The starting design was a nanobody modelled against a largely helical surface of a DUF1048 domain-containing protein from Paenibacillus. All structures and outcomes here were predicted, not measured, and may differ from real binding.

Target sequence: MTLRDIFEGKKKWRAHVARVKALPREYQTVYAEIQKYLFKAGPAEVTEGNDLLAGILDLFEEGAGMGKGVLEVTGRDVAAFCDDLIKESSL

Starting nanobody: QVQLVESGGGLVQAGGSLKVSCAASGRPFRLLYWAWFRQAPGKEREFVSGISPLGITVYADSVKGRFTISRDNTKNTVSLQMDSLKPEDTAVYYCAAQPSSSGGSWSLAAFAYWGQGTQVTVSS

Folding the sequences together gives this model.
Amino acid sequence: MTLRDIFEGKKKWRAHVARVKALPREYQTVYAEIQKYLFKAGPAEVTEGNDLLAGILDLFEEGAGMGKGVLEVTGRDVAAFCDDLIKESSL
Amino acid sequence: QVQLVESGGGLVQAGGSLKVSCAASGRPFRLLYWAWFRQAPGKEREFVSGISPLGITVYADSVKGRFTISRDNTKNTVSLQMDSLKPEDTAVYYCAAQPSSSGGSWSLAAFAYWGQGTQVTVSS
């Protein structure tokens, strides 16, 4: 592992955090709950979990840009939303 | 790994209609951006239509008003309804997908997953 690798990892993390913080508050709240849920119940592989979170962030940005409420995007059962995405990603 | 299979191509008379479909397996279907591209003999592959995860649609100017893209998250399919077909629409039609992280770019380079294509032939 090089210093460039460490700096690139921190840069990617900061960019991700900035995107989350730019979401409307209701989206940020649900995103945090999804993050907790996926780290407990999601894919065993860290890279698969991170890919799923990146996809969810993109989805949330789309929904927010359309003026949708966060539950219009996920459905009212956020855990079921996560479970469906985990199931779809496992194969 | 995402696998894409197109169907529904064929031969149709000018002015007619045809529907092509794309069945997907693998990564979460609902998180993907989907597009149809086409390639006529001797020409570059070109964008036809796309649909975002939440249903925002985009069309090339040459097909607006004649083609309708749709997605069915329950069946994991994307379809292109093609009406008022013209001989110029003759091409191999390709289904393509990209992760939403590509920011909704409809350029050829943004799409990572491709089907094998289905031939659409419009006769005069």

Numbering runs sequentially along each chain. In CDR1, Pro28, Phe29 and Arg30 gathered around target Glu88, while Leu31 lay against target Gly55, Leu59 and Leu85. CDR2 covered target Glu62 and its nonpolar neighbours, and Ser100 in CDR3 hydrogen-bonded to target Asp58.

The first design was Arg27Lys/Leu54Ile. Arg27 had grazed target Asp51 and Glu88, whereas Leu54 had rested on target Leu59, Glu62, Met66 and Val73, its backbone hydrogen-bonded to Glu62. Predicted binding was greatly reduced, and no reliable pose emerged. Isoleucine's branch near the backbone may have fitted poorly, although the substitutions were not separated.

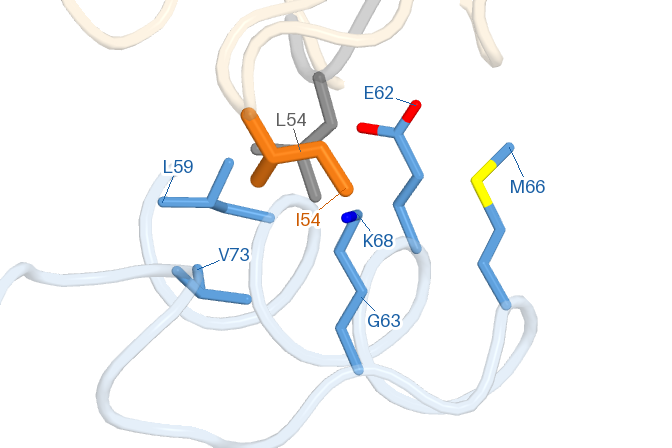
Leu54Ile, with the old side chain gray, the new one orange, and target residues including Leu59, Glu62 and Met66 blue. In every panel, a dashed line is a polar contact in that particular model; only those that persist from model to model count as bonds in the text.

Leu54Phe alone placed an aromatic ring at the same nonpolar patch. It was predicted to weaken binding severely, and the nanobody could not be placed with confidence. Hydrophobicity was apparently insufficient without leucine's size and shape.

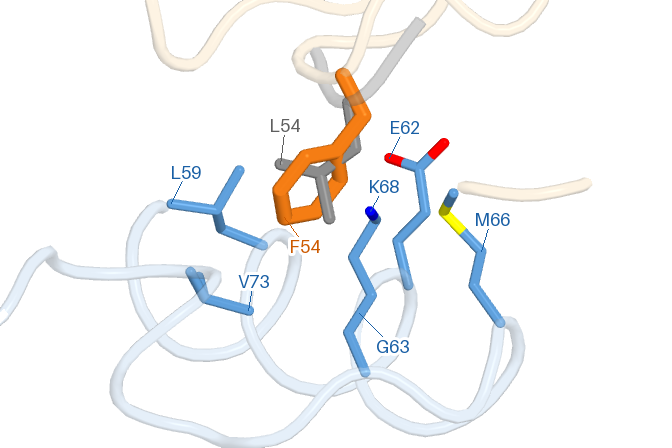
Leu54Phe with target Leu59, Glu62, Met66 and Val73.

Phe29Trp/Pro53Lys replaced a phenylalanine whose backbone bonded to target Glu88 and a proline that brushed target Leu59 and Glu62. Predicted binding was essentially unchanged, so the starting sequence remained the working design. Trp29 contacted target Glu88, and Lys53 formed a salt bridge with target Asp58 and hydrogen bonds to target Gly55 and Glu62. Ser100 lost its hold on that aspartate, perhaps cancelling the gains.

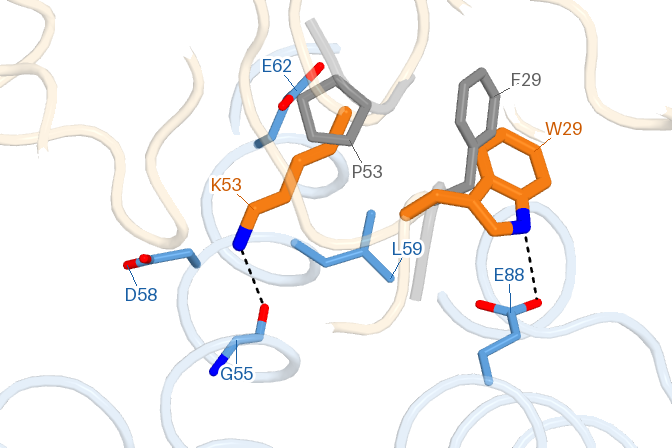
Phe29Trp/Pro53Lys with target Asp58, Glu62 and Glu88.

Ser101Thr added a methyl group to a CDR3 residue at the edge of target Asp58. It was expected neither to help nor to hurt and was not kept. Threonine remained just as peripheral, which probably explained the indifference.

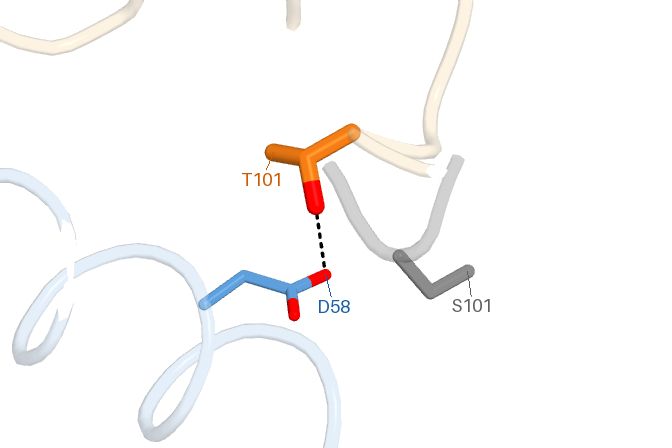
Ser101Thr beside target Asp58.

Phe29Val/Ser52Tyr altered the residue next to target Glu88 and a CDR2 serine hydrogen-bonded to target Glu62. The design was predicted to bind more weakly and had no dependable pose. Tyrosine may have been too long to reproduce the serine's bond, but the valine could also have contributed.

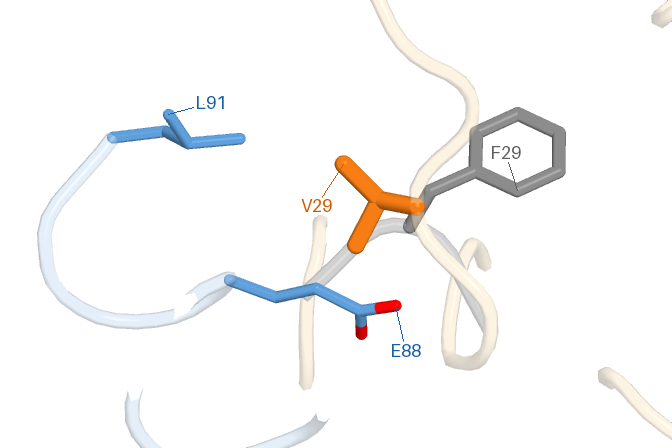
Phe29Val with target Glu88 and Leu91.

In Pro28Asn/Leu54Trp/Ile56Tyr, the proline had lain against target Glu88 and Ser89, and both CDR2 residues against target Met66. Predicted binding fell steeply. The pose was uncertain, though crowding by two large rings would be consistent with the Leu54Phe result.

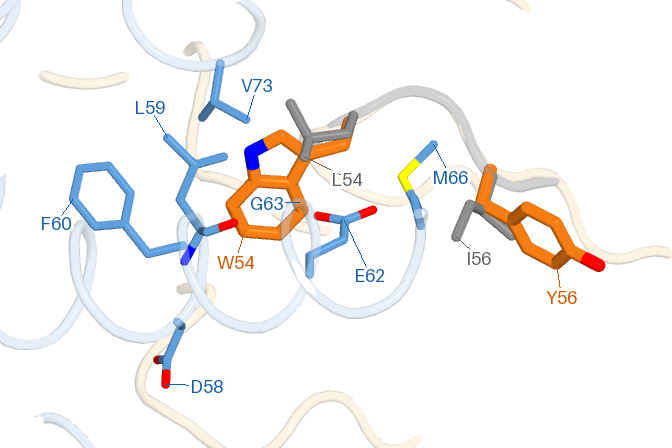
Leu54Trp/Ile56Tyr laid onto the earlier design's pose, with target Leu59, Glu62 and Met66.

Pro53Leu/Ser107Gly changed the proline loosely touching target Leu59 and Glu62, along with a CDR3 serine lacking steady contact. This design was predicted to bind much more tightly and became the working design. Leu53 settled against target Asp58 and Leu59, its backbone bonded to target Glu62. Arg30 exchanged a salt bridge with target Asp84 for a hydrogen bond to the backbone of target Val73. Leucine offers more nonpolar surface and the backbone NH that proline lacks, a plausible explanation, although Ser107Gly was not tested separately.

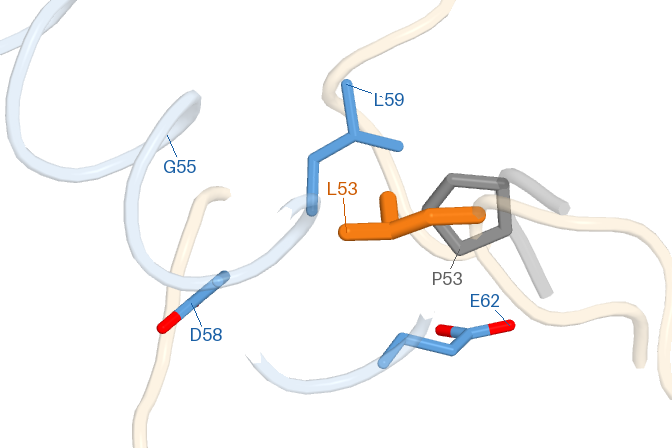
Pro53Leu with target Gly55, Asp58, Leu59 and Glu62.

Gly26Leu/Leu54Asp/Ser102Lys followed. Gly26 had shared a backbone hydrogen bond with target Leu91, Leu54 had covered the nonpolar patch, and Ser102 had skimmed target Arg19 and Asp58. The combination was expected to hurt badly. Asp54 gained a salt bridge with target Lys68, but Leu26 and Lys102 made no lasting contact. The ion pair may not have repaid the cost of placing a charge against nonpolar residues and near target Glu62.

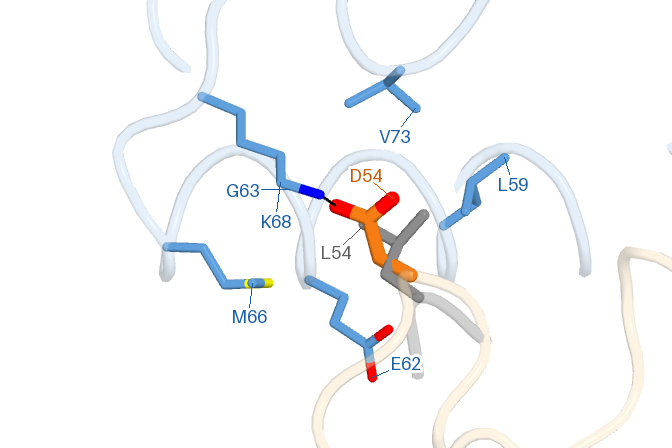
Leu54Asp with target Leu59, Glu62, Met66 and Lys68.

Leu53Thr/Ile56Thr/Ser102Pro replaced the leucine on target Asp58 and Leu59, the isoleucine on target Met66, and the peripheral serine. Predicted binding was sharply reduced. Thr53 hydrogen-bonded to target Glu62, but neither threonine preserved the earlier packing, and Leu54 lost its backbone bond to that glutamate. A looser CDR2 was the likely cause.

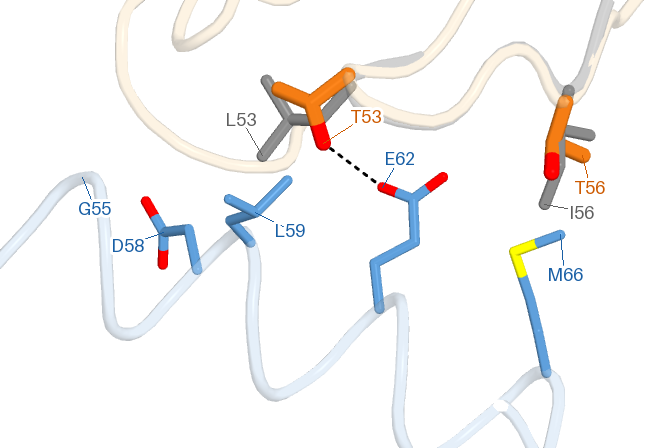
Leu53Thr/Ile56Thr with target Asp58, Leu59, Glu62 and Met66.

Pro28Tyr/Leu53Phe enlarged the same leucine and a proline now nestled among target Leu52, Leu85, Glu88 and Ser89. The pair was predicted to weaken binding greatly, leaving no trustworthy pose. Either ring may have exceeded the available space.

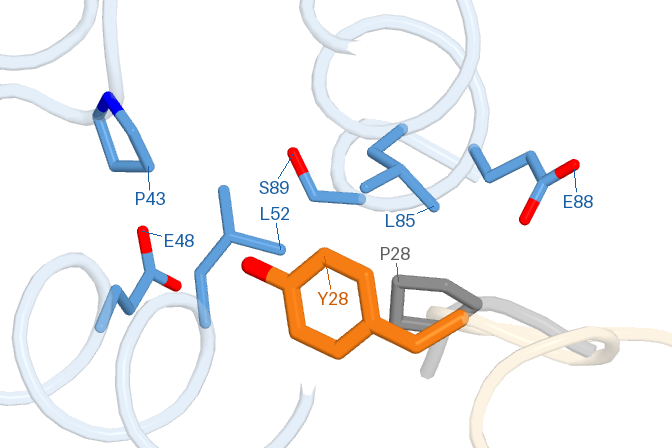
Pro28Tyr with target Leu52, Leu85, Glu88 and Ser89.

Ile56Val/Ser100Asn shortened the side chain on target Met66 and lengthened the one bonded to target Asp58. Predicted binding stayed about level, and neither substitution was retained. Val56 still reached the methionine, while Asn100 only grazed the aspartate, suggesting that the serine's hydrogen bond was dispensable.

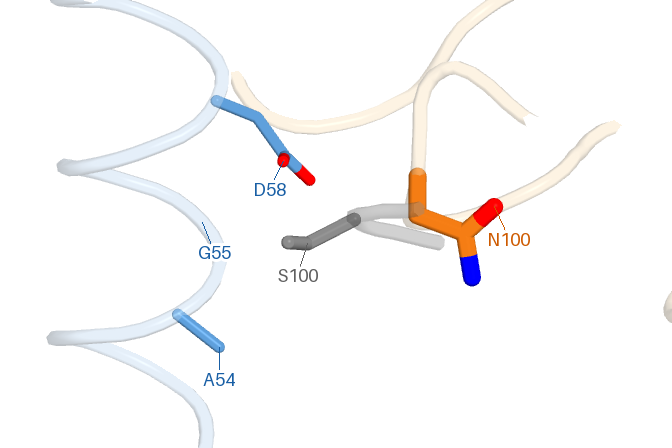
Ser100Asn with target Ala54, Gly55 and Asp58.

Gly26Lys/Ser52Thr/Leu53Thr changed the glycine bonded to target Leu91 and two CDR2 residues bonded to target Glu62. The design was predicted to bind far more weakly. No reliable contacts were available to explain this, though loss of Leu53 was again a candidate.

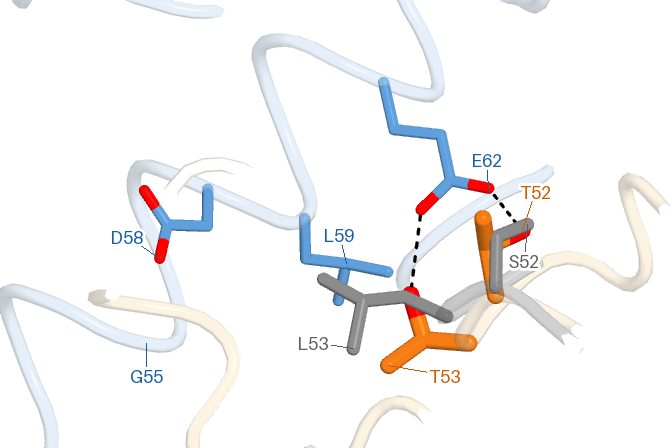
Ser52Thr/Leu53Thr with target Asp58, Leu59 and Glu62.

Ser52Thr/Leu53Ser/Ile56Ser put small hydroxyl side chains where CDR2 had met target Asp58, Leu59, Glu62 and Met66. Predicted binding was reduced. Thr52 kept the bond to the glutamate, but both serines made only glancing contact, so lost nonpolar packing was probably responsible.

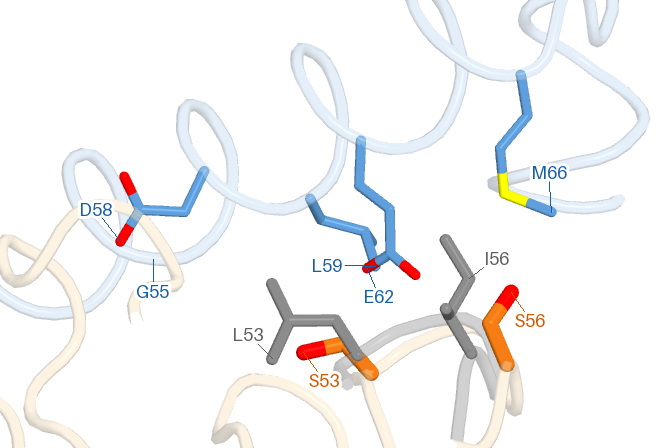
Leu53Ser/Ile56Ser with target Leu59, Glu62 and Met66.

In Trp34Leu/Ile56Thr/Ser102Glu, the tryptophan had made no steady contact, the isoleucine had leaned on target Met66, and the serine had brushed target Arg19 and Asp58. Predicted binding improved, and all three entered the working design. Thr56 touched target Glu62 and Met66 only lightly, and neither Leu34 nor Glu102 engaged the target steadily. The contacts did not explain the gain.

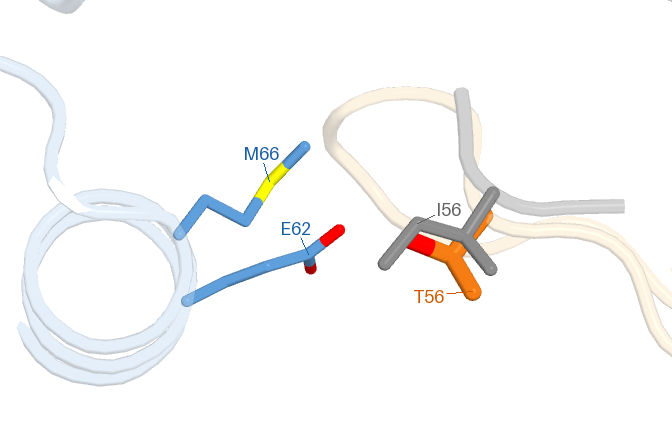
Ile56Thr with target Glu62 and Met66.

Arg27Tyr/Leu31Ile/Ser52Trp replaced an arginine by now salt-bridged to target Asp51, the leucine on target Gly55, Leu59 and Leu85, and the serine bonded to target Glu62. Little change in binding was predicted, and the working design stood. The salt bridge and the contact with target Leu85 disappeared, but Trp52 and Leu53 pressed against the glutamate, possibly compensating.

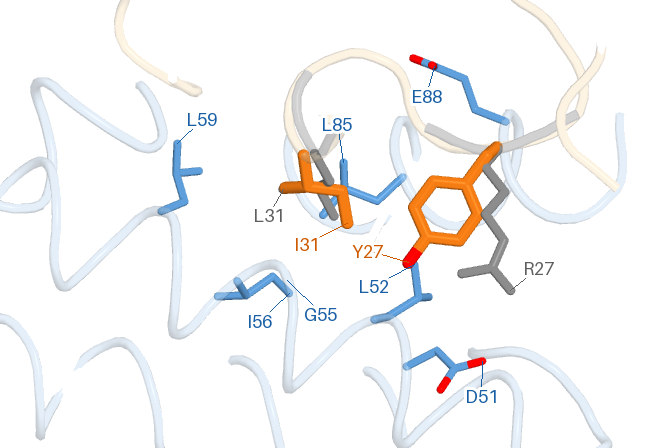
Arg27Tyr/Leu31Ile with target Asp51, Gly55, Leu59 and Leu85.

Ser100Ala removed the hydroxyl from a serine that now scarcely reached target Asp58. It was predicted to strengthen binding and was carried forward. Ala100 sat against target Gly55 and Asp58. Nearby, Leu31 reached target Ile56, Tyr33 bonded to target Asp58, and the Ser101 backbone bonded to target Arg19. Shedding an underused polar group probably let the loops approach the helix more closely.

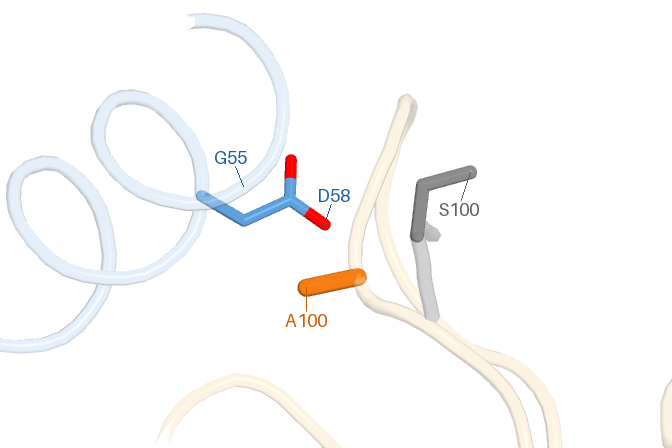
Ser100Ala with target Gly55 and Asp58.

Pro28Val/Tyr33Ile/Leu53Phe altered the proline on target Leu85, Glu88 and Ser89, the tyrosine bonded to target Asp58, and the leucine on target Asp58 and Leu59. It was expected to hurt considerably and gave no clear pose. Phe53 had now appeared in two poor designs, but always with a Pro28 substitution, so the cause remained ambiguous.

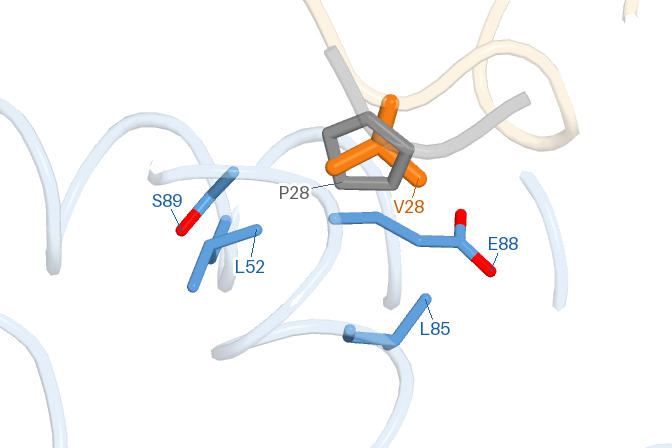
Pro28Val with target Leu85, Glu88 and Ser89.

Ser101Ala changed a residue whose backbone bonded to target Arg19 and Asp58. Predicted binding was about the same, and serine was retained. Ala101 kept only the bond to the aspartate, which the Glu102 backbone also engaged. As with threonine, side-chain identity seemed to matter little.

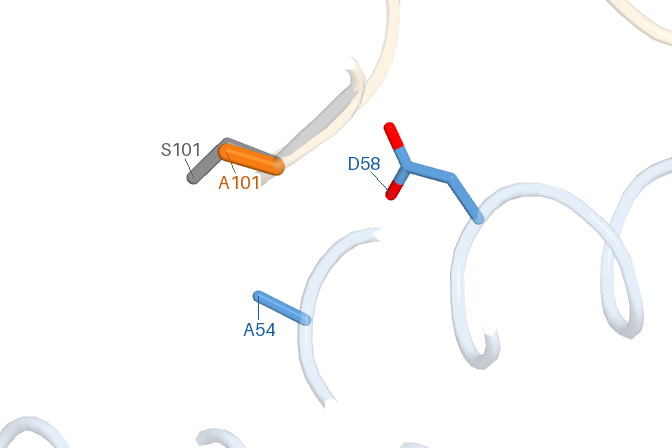
Ser101Ala with target Ala54 and Asp58.

The best design overall carried Trp34Leu/Pro53Leu/Ile56Thr/Ser100Ala/Ser102Glu/Ser107Gly. It had a confidently modelled interface and was predicted to bind far more tightly than the starting nanobody.

Final sequence: QVQLVESGGGLVQAGGSLKVSCAASGRPFRLLYLAWFRQAPGKEREFVSGISLLGTTVYADSVKGRFTISRDNTKNTVSLQMDSLKPEDTAVYYCAAQPASEGGSWGLAAFAYWGQGTQVTVSS

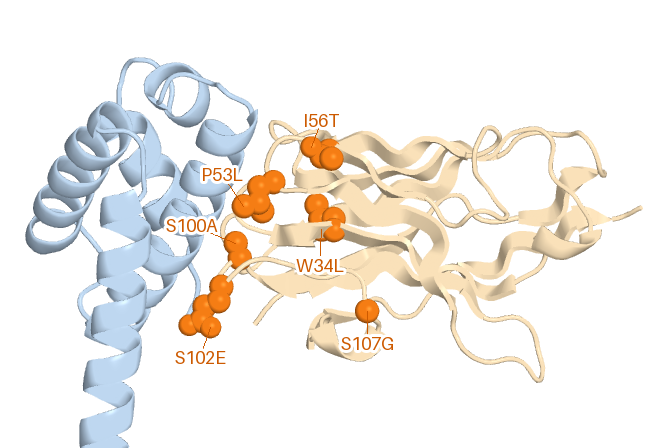
The final complex, with the target pale blue, the binder pale orange and side chains differing from the start as orange spheres.

The predictions favored leucines at binder positions 53 and 54, together covering target Leu59 and Met66 with their backbones bonded to target Glu62, and a small nonpolar alanine at 100 against target Gly55 and Asp58. CDR1 completed the interface through Pro28 and Leu31 on target Leu85, Arg30 on target Val73 and Phe81, and Tyr33 on target Asp58, though none was varied alone. Binder positions 56 and 101 were more permissive, and new salt bridges brought no evident benefit. The predictions argued against replacing either CDR2 leucine with an aromatic or polar residue, and less directly against disturbing Gly26 or Pro28. Every such design fared worse, although only Leu54Phe isolated the effect.